Designing a minibinder against a RidA family protein

Target, a RidA family protein from Alphaproteobacteria: MAAYCRAVVEGDYIHVSGTVGADPETGEMPEDAGLQARNIFRIVKPVLEENGSGIDLVIRNRVFLTDIEHLQAVAEVLRENFADNPPANTTLLTGIPAPGAKVEIEITAKRRDA

Starting binder, 78 residues: GWEVSVVKQENGLFDVAKFEIEEDEVTAEEVKEAANERMDLDGLKELSAEYEEEKERIIIILASEDGSIAVVILKKKQ

The predicted pose of the binder on its target:
């Protein structure tokens, strides 16, 4: 199954559904949590851009991890993407229904001013 | 010895470090002092320290009054 990301645009904001890190080309879920996190951004970034936004305009992150051991690798990816414009963030430990998923990220961004 | 990972979160900013401790026996305070050499953990106090037997790891949570949190994970070196 190919990777999927749904966004709802309302007013000045883009609400991206929770996204898991399956490979966007093949739909396969990698074992490495860091690679899963990188795949999430590969999926989410184009969706933001096609809706007049970008990673630089993300204002809220919600990060779901299946185990605290995934935190280091995921945090490295978050730091790389958000160091210049850190969003509000909540990180939780929880189950994730997608098979093999170790991380899921829910993103809210604002649209770039015209 | 131990492989140590530290993730500090402050208002959506993440700081990360990895290092090793050669000693097999360490206290939470010794681990915090070692981690403090790599990032600023002053003001964060131990909230919990737990050993997870099935995964052979130690998880230490440090927190400050302003809401900063650091997660320190020690795993036995292989």
């Amino acid at each position: 199954m190919a990777a999927y990301c749904r966004a709802v645009v309302e007013g000045d904001y883009i609400h991206v559904s929770g996204t898991v890190g399956a490979d966007p080309e093949t739909g396969e879920m990698p074992e490495d949590a860091g690679l899963q996190a990188r795949n999430i951004f590969r999926i989410v970034k184009p969706v933001l851009e096609e809706n007049g936004s970008g990673i630089d305009l993300v204002i809220r992150n919600r990060v779901f991890l299946t185990d605290i051991e995934h935190l280091q690798a995921v945090a490295e990816v978050l730091r790389e993407n958000f160091a210049d414009n850190p969003p509000a963030n909540t990180t939780l430990l929880t189950g994730i229904p997608a098979p093999g998923a170790k991380v899921e990220i829910e993103i809210t961004a604002k649209r770039r001013d015209a | 010895g131990w492989e140590v990972s530290v993730v500090k979160q402050e208002n959506g900013l993440f700081d990360v470090a990895k290092f090793e401790i050669e000693e097999d026996e360490v206290t939470a305070e010794e681990v915090k002092e070692a981690a403090n050499e790599r990032m600023d953990l002053d003001g964060l106090k131990e909230l919990s320290a737990e050993y997870e037997e099935e995964k052979e790891r130690i998880i230490i949570i440090l927190a400050s009054e302003d809401g900063s949190i650091a997660v320190v994970i020690l795993k036995k070196k292989q």

The site on the target is mainly helical, with hydrophobic I68, L71, A75 and L78 among polar or charged E69, Q72, E76 and R79. Strand residues N89 and T91 and loop residues D67, A83, P86 and P87 complete it. The binder faces it with strands 1, 2, 4 and 5.

Every structure and binding effect described here is a computational prediction, not a measurement. Each round makes replacements in the baseline, the best binder up to that point.

1. Q: What do F14R and D15P do in strand 2? A: They are predicted to be strongly deleterious, and the baseline stays. Binder F14 lies against target A75, L78 and N89, while D15 forms a salt bridge with target R79. The variant has no reliable pose. Charge in a hydrophobic patch and proline in a strand are both plausible causes.

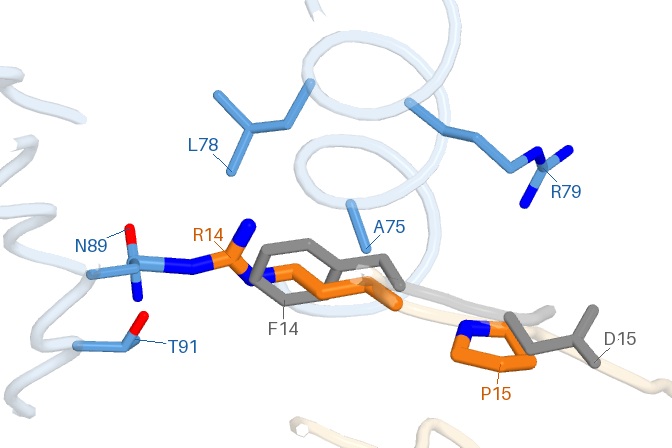
F14R and D15P near target A75, L78, R79 and N89, with old side chains gray, new ones orange and target residues blue. The close-ups each come from a single predicted structure, whose polar contacts are dashed; the discussion ignores those that don't recur across predictions.

2. Q: How does I59F in strand 4 fare? A: Predicted affinity falls sharply, so I59 is kept. This isoleucine rests on target I68, and with phenylalanine the binder cannot be placed with confidence. The ring may be too bulky, or a poor shape, for this contact.

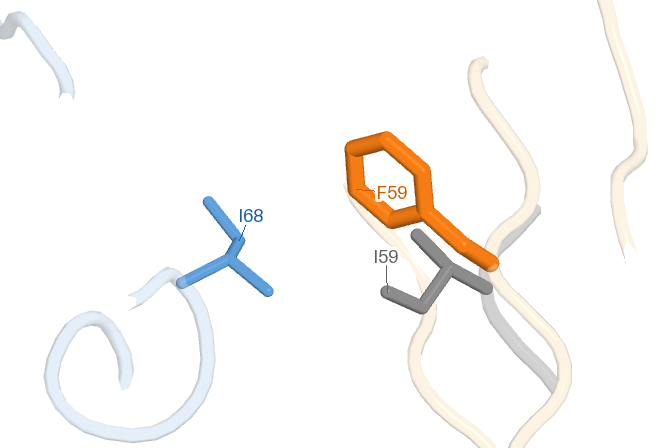
I59F beside target I68.

3. Q: What follows from Q9N in strand 1 with K75A in strand 5? A: The pair is predicted to be beneficial and enters the baseline. Binder Q9 only grazes target N89 and T91, whereas the shorter asparagine hydrogen-bonds to N89. Position 75 gives up a marginal contact with target E69. The hydrogen bond may help, but neither replacement is tested alone.

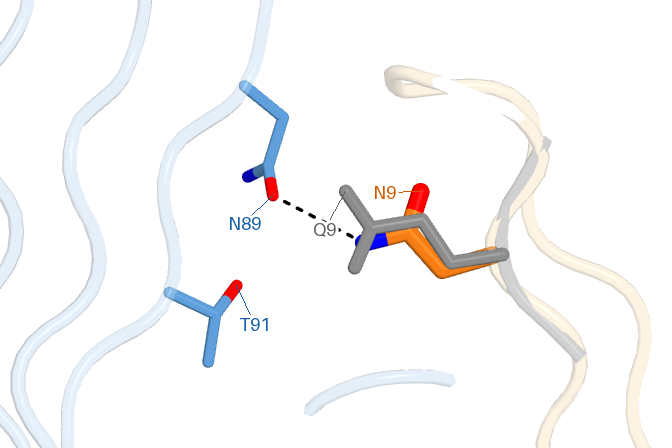
Q9N with target N89 and T91.

4. Q: What is the effect of V7T in strand 1? A: Predicted affinity falls, and valine stays. Binder V7 nestles against target L71, Q72 and A75, but threonine holds only L71. Binder L13 also leaves target P86. New contacts from binder V16 and A17 to target Q72, and from K55 to target E69, do not compensate. A hydroxyl probably suits this largely nonpolar spot less well than a methyl.

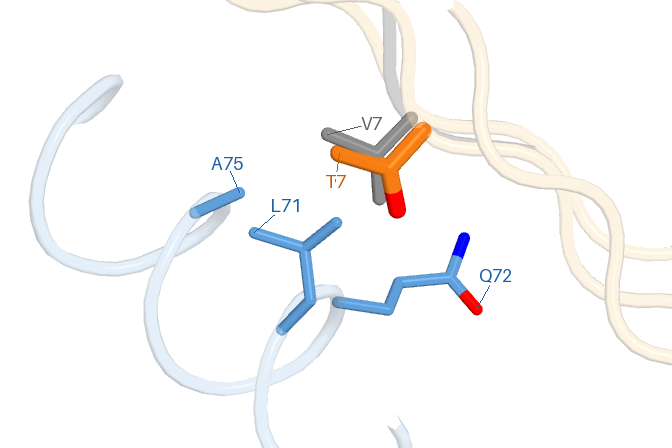
V7T with target L71, Q72 and A75.

5. Q: What about R57Y in strand 4 with V71L in strand 5? A: They are predicted to be deleterious and are dropped. Binder R57 forms salt bridges with target D67 and E69; tyrosine instead leans on I68 and E69. Binder residues 71 and 73 lose their hold, while V72 takes over target I68 and L71, and V16 reaches Q72. Losing the charge pairing may be the cost, though the two effects cannot be separated.

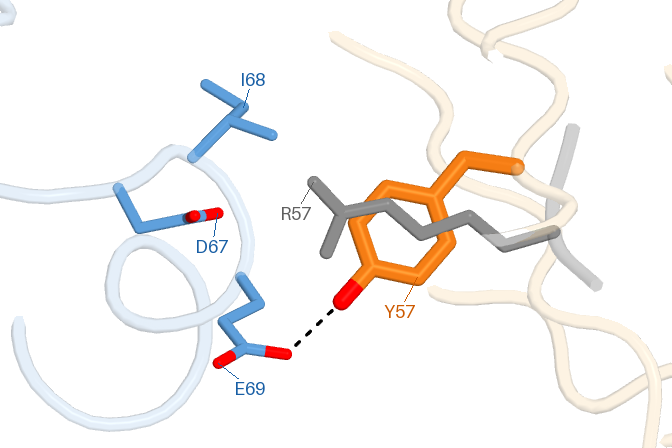
R57Y with target D67, I68 and E69.

6. Q: How does the loop replacement K55R compare? A: Predicted affinity drops, so lysine remains. Binder K55 pairs with target D67, and arginine pairs with both D67 and E69. The contacts do not explain the decline, but they show that an added salt bridge need not improve a design.

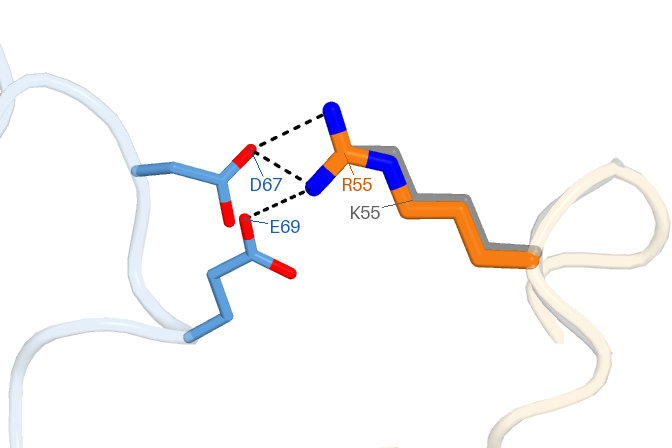
K55R with target D67 and E69.

7. Q: What does K45E do in strand 3? A: Predicted affinity rises sharply, and E45 joins the baseline. Neither side chain has a lasting contact with the target. Elsewhere, binder V72 takes over from V71 and I73 against target I68 and L71, and V16 meets target Q72. Similar shifts accompany the decline in round 5, so they do not explain the gain. An indirect effect on the binder's fold or charge is possible.

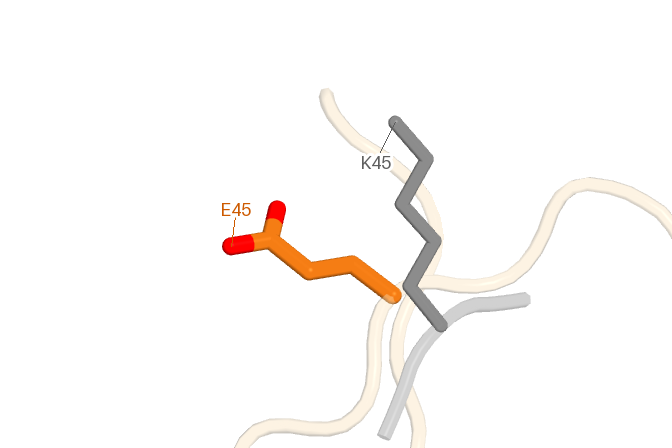
K45E, with no target residue near enough to be drawn.

8. Q: What happens with V6I in strand 1 and D15G in strand 2? A: This pair is predicted to be deleterious and is set aside. Binder position 6 has no stable target contact before or after. Glycine at 15 removes the salt bridge to target R79, offers nothing in its place and may loosen the strand. Either replacement could be responsible.

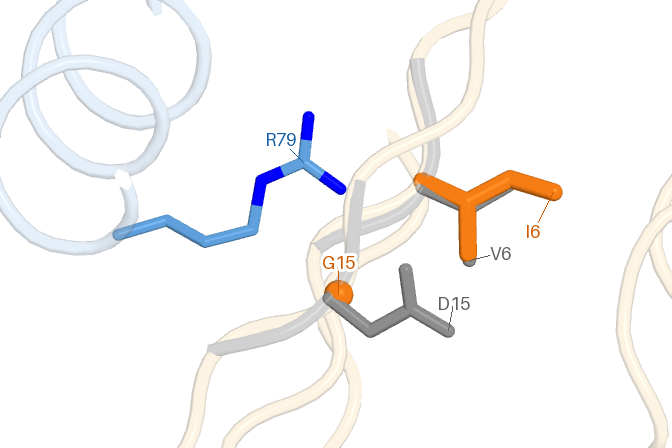
D15G and V6I, shown with target R79.

9. Q: What do D15E and R57E bring? A: Predicted affinity falls steeply, leaving the baseline unchanged. In the baseline, binder D15 pairs with target R79, and R57 with target D67 and E69. The variant yields no trustworthy pose. D15E preserves charge, whereas R57E would put an acid beside target acids, making repulsion the likelier explanation.

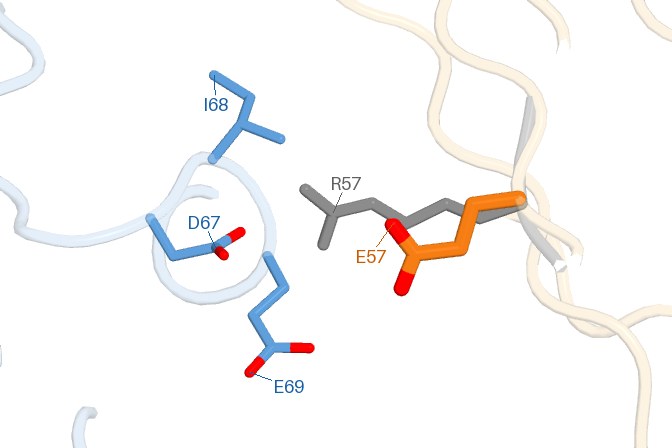
R57E near target D67, I68 and E69, with the variant overlaid on the earlier design's pose.

10. Q: How do N11R, F14R, K55R and K76D fare together? A: The set is predicted to be strongly deleterious and is discarded. Binder N11 brushes target P87, F14 covers the patch around target L78, and K55 and K76 pair with target D67 and E69, respectively. No dependable pose remains. F14R recurs from round 1, K55R is unfavorable alone, and an aspartate at 76 could repel E69, so several causes are possible.

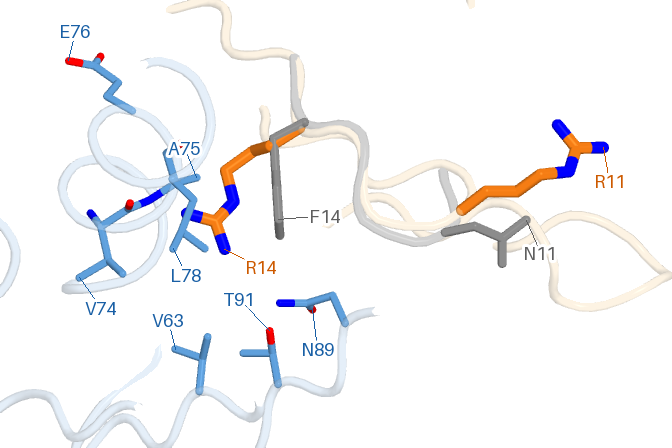
F14R and N11R near target A75, L78, N89 and T91, with the variant overlaid on the earlier design's pose.

11. Q: What is the result of F14L with R57L? A: A large fall in predicted affinity keeps both out of the baseline. The variant's placement is uncertain, so its contacts cannot be read. Leucine at 14 is hydrophobic but may cover target A75, L78 and N89 less fully than a ring. At 57 it cannot pair with target D67 or E69.

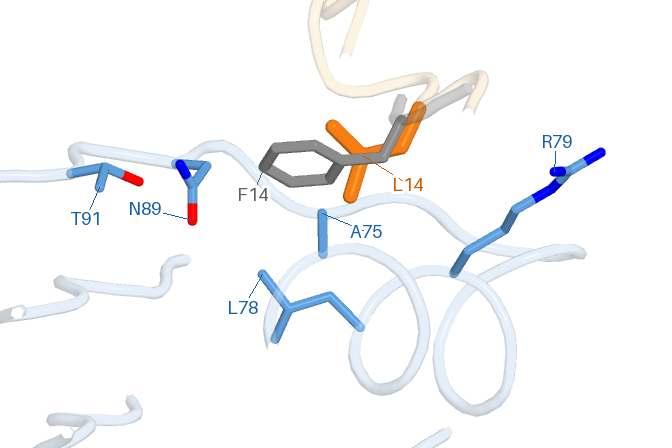
F14L near target A75, L78, R79 and N89.

12. Q: What does L74Y do in strand 5? A: It is predicted to be neutral and is not adopted in this round. Binder L74 touches target E69, and the larger tyrosine also reaches I68. Meanwhile binder K76 loses its salt bridge to E69, and V16 trades target Q72 for R79. The gains and losses may cancel.

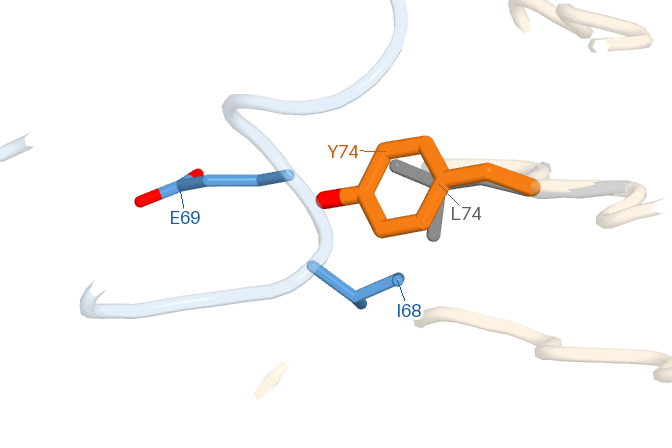
L74Y with target I68 and E69.

13. Q: What about F14M and V16W, both in strand 2? A: Predicted affinity falls, and the baseline holds. Methionine at 14 keeps target A75, L78 and N89 and adds a backbone hydrogen bond to R79. Binder V16 sits on target Q72, A75 and E76; tryptophan loses A75 and reaches R79, while binder D15 loses its salt bridge there. Tryptophan may be too large to settle against A75, though methionine could share the blame.

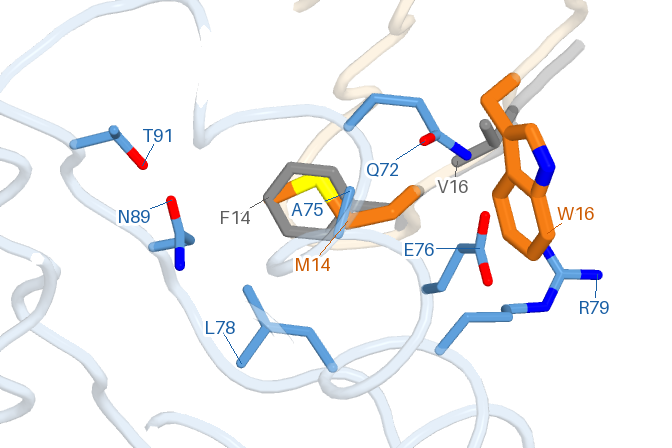
F14M and V16W with target Q72, A75, E76, L78, R79 and N89.

14. Q: How does V6I fare alone? A: It is predicted to be deleterious, so V6 stays. Valine has no persistent target contact, and isoleucine only skims target Q72, which hardly explains the result. V6I could therefore account for the decline in round 8, leaving the effect of D15G unknown.

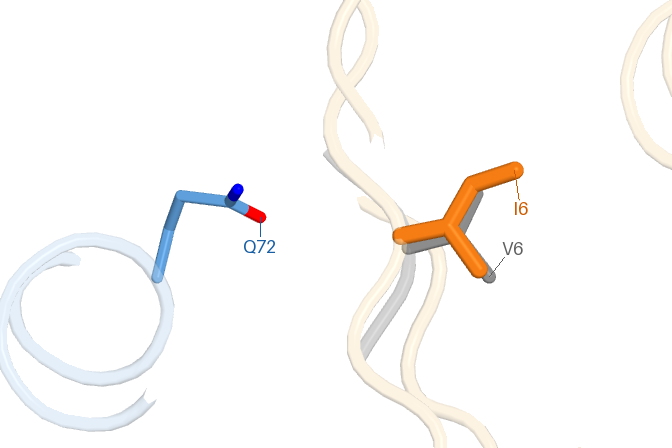
V6I beside target Q72.

15. Q: What follows from V7I, N9R, L13F and K55Y? A: Predicted affinity drops steeply, and none is kept. In the baseline, binder V7 lies on target L71, Q72 and A75, N9 lightly touches target N89, L13 meets target P86, and K55 pairs with target D67. The variant finds no convincing pose. Larger side chains may crowd the interface, and tyrosine removes the charge at 55, but no single cause is isolated.

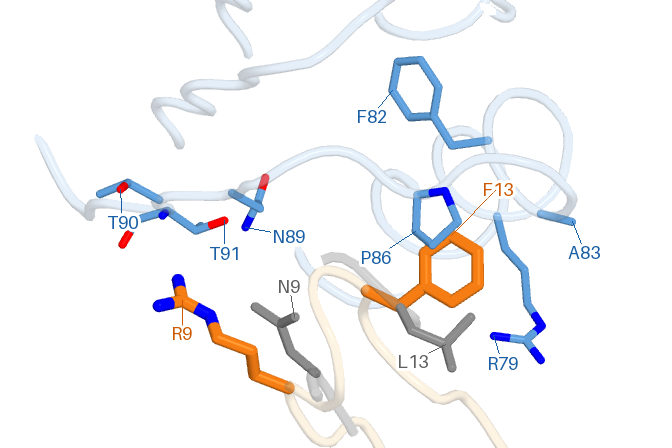
L13F and N9R near target R79, A83, P86, N89 and T91.

16. Q: What do V7T, K18E, A49V and I61F do together? A: They are predicted to be deleterious and are not carried forward. Threonine at 7 again keeps only target L71, and binder V16 loses target A75. Glutamate at 18 retains lysine's contact with target Q72 and adds a hydrogen bond. Positions 49 and 61 have no regular target contact either way. Poorer coverage of A75 would fit round 4 as well.

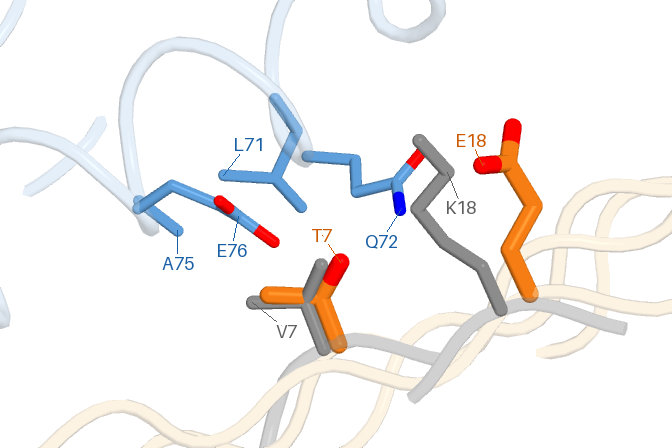
V7T and K18E with target L71, Q72, A75 and E76.

17. Q: How do D15W, E50T, A70Q and L74Y compare? A: Predicted affinity rises, and all four enter the baseline. Tryptophan at 15 exchanges the salt bridge for packing against target R79, a common arrangement for an aromatic ring and arginine. Binder Y74 spans target I68 and E69, with V16 again losing target Q72 and K76 its salt bridge. Positions 50 and 70 make no sustained target contact. Since L74Y alone is neutral, the gain probably needs at least one of the others.

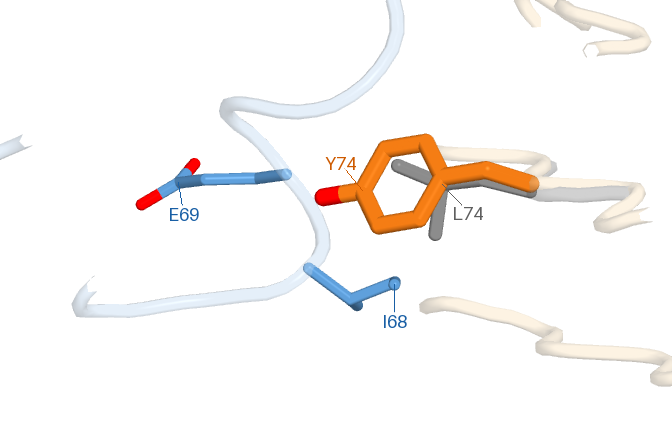
L74Y with target I68 and E69.

18. Q: What is the effect of V7L with F14Y? A: The pair is predicted to be strongly deleterious, and the baseline stands. Leucine at 7 keeps target L71 and Q72 but loses A75. Tyrosine at 14 keeps target A75, L78 and the backbone bond to R79, trades N89 for L71, and hydrogen-bonds to T91. Binder N9 loses its bond to target N89, and V16 leaves target A75 and E76. The larger side chains may displace their neighbors.

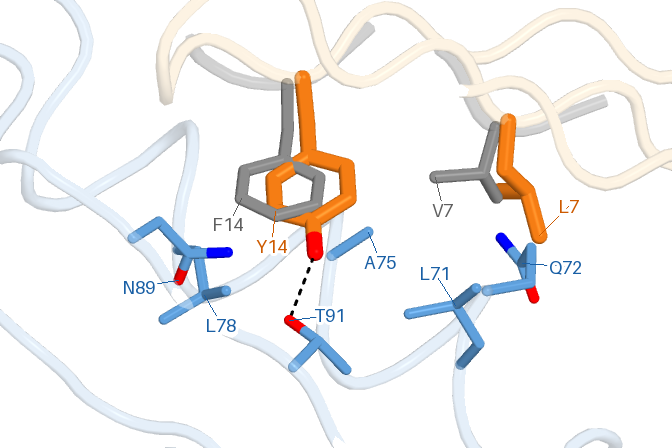
F14Y and V7L with target L71, Q72, A75, L78, N89 and T91.

The best design comes from round 17 and carries Q9N, D15W, K45E, E50T, A70Q, L74Y and K75A. Its modelled interface is confident, and its predicted affinity is far above that of the start.

Final binder: GWEVSVVKNENGLFWVAKFEIEEDEVTAEEVKEAANERMDLDGLEELSATYEEEKERIIIILASEDGSIQVVIYAKKQ

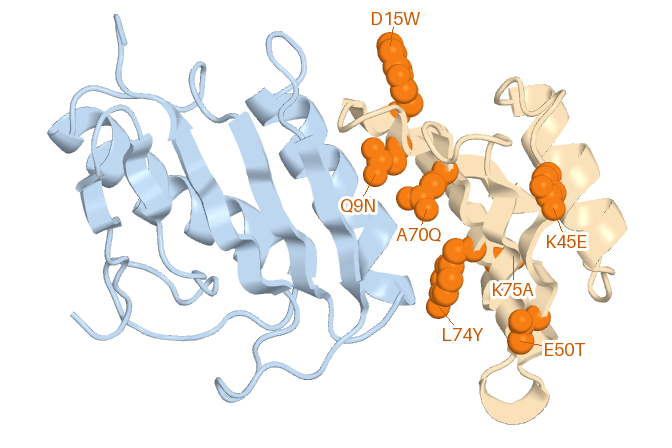
The final complex, with the target pale blue, the binder pale orange and side chains that differ from the start as orange spheres.

Against this target, the predictions favor a closely fitted hydrophobic center: binder V7 and V16 around target A75, F14 over target A75 and L78, and I59 and V72 on target I68. Every variant that changes 7, 14, 16 or 59 fares worse, although only V7T and I59F are tested alone.

At the edges, the favored design has positive K55 and R57 facing target D67, and K18 paired with target E76. Binder N9 hydrogen-bonds to target N89, L13 and W15 pack against target R79, and Y74 covers target I68 and E69. Away from the interface, glutamate is strongly preferred to lysine at 45.

The predictions argue against polarity at 7, charge at 14, extra bulk in the center, isoleucine at 6, arginine at 55 and removing the positive charge at 57. An added hydrogen bond or salt bridge is not enough by itself to raise predicted affinity.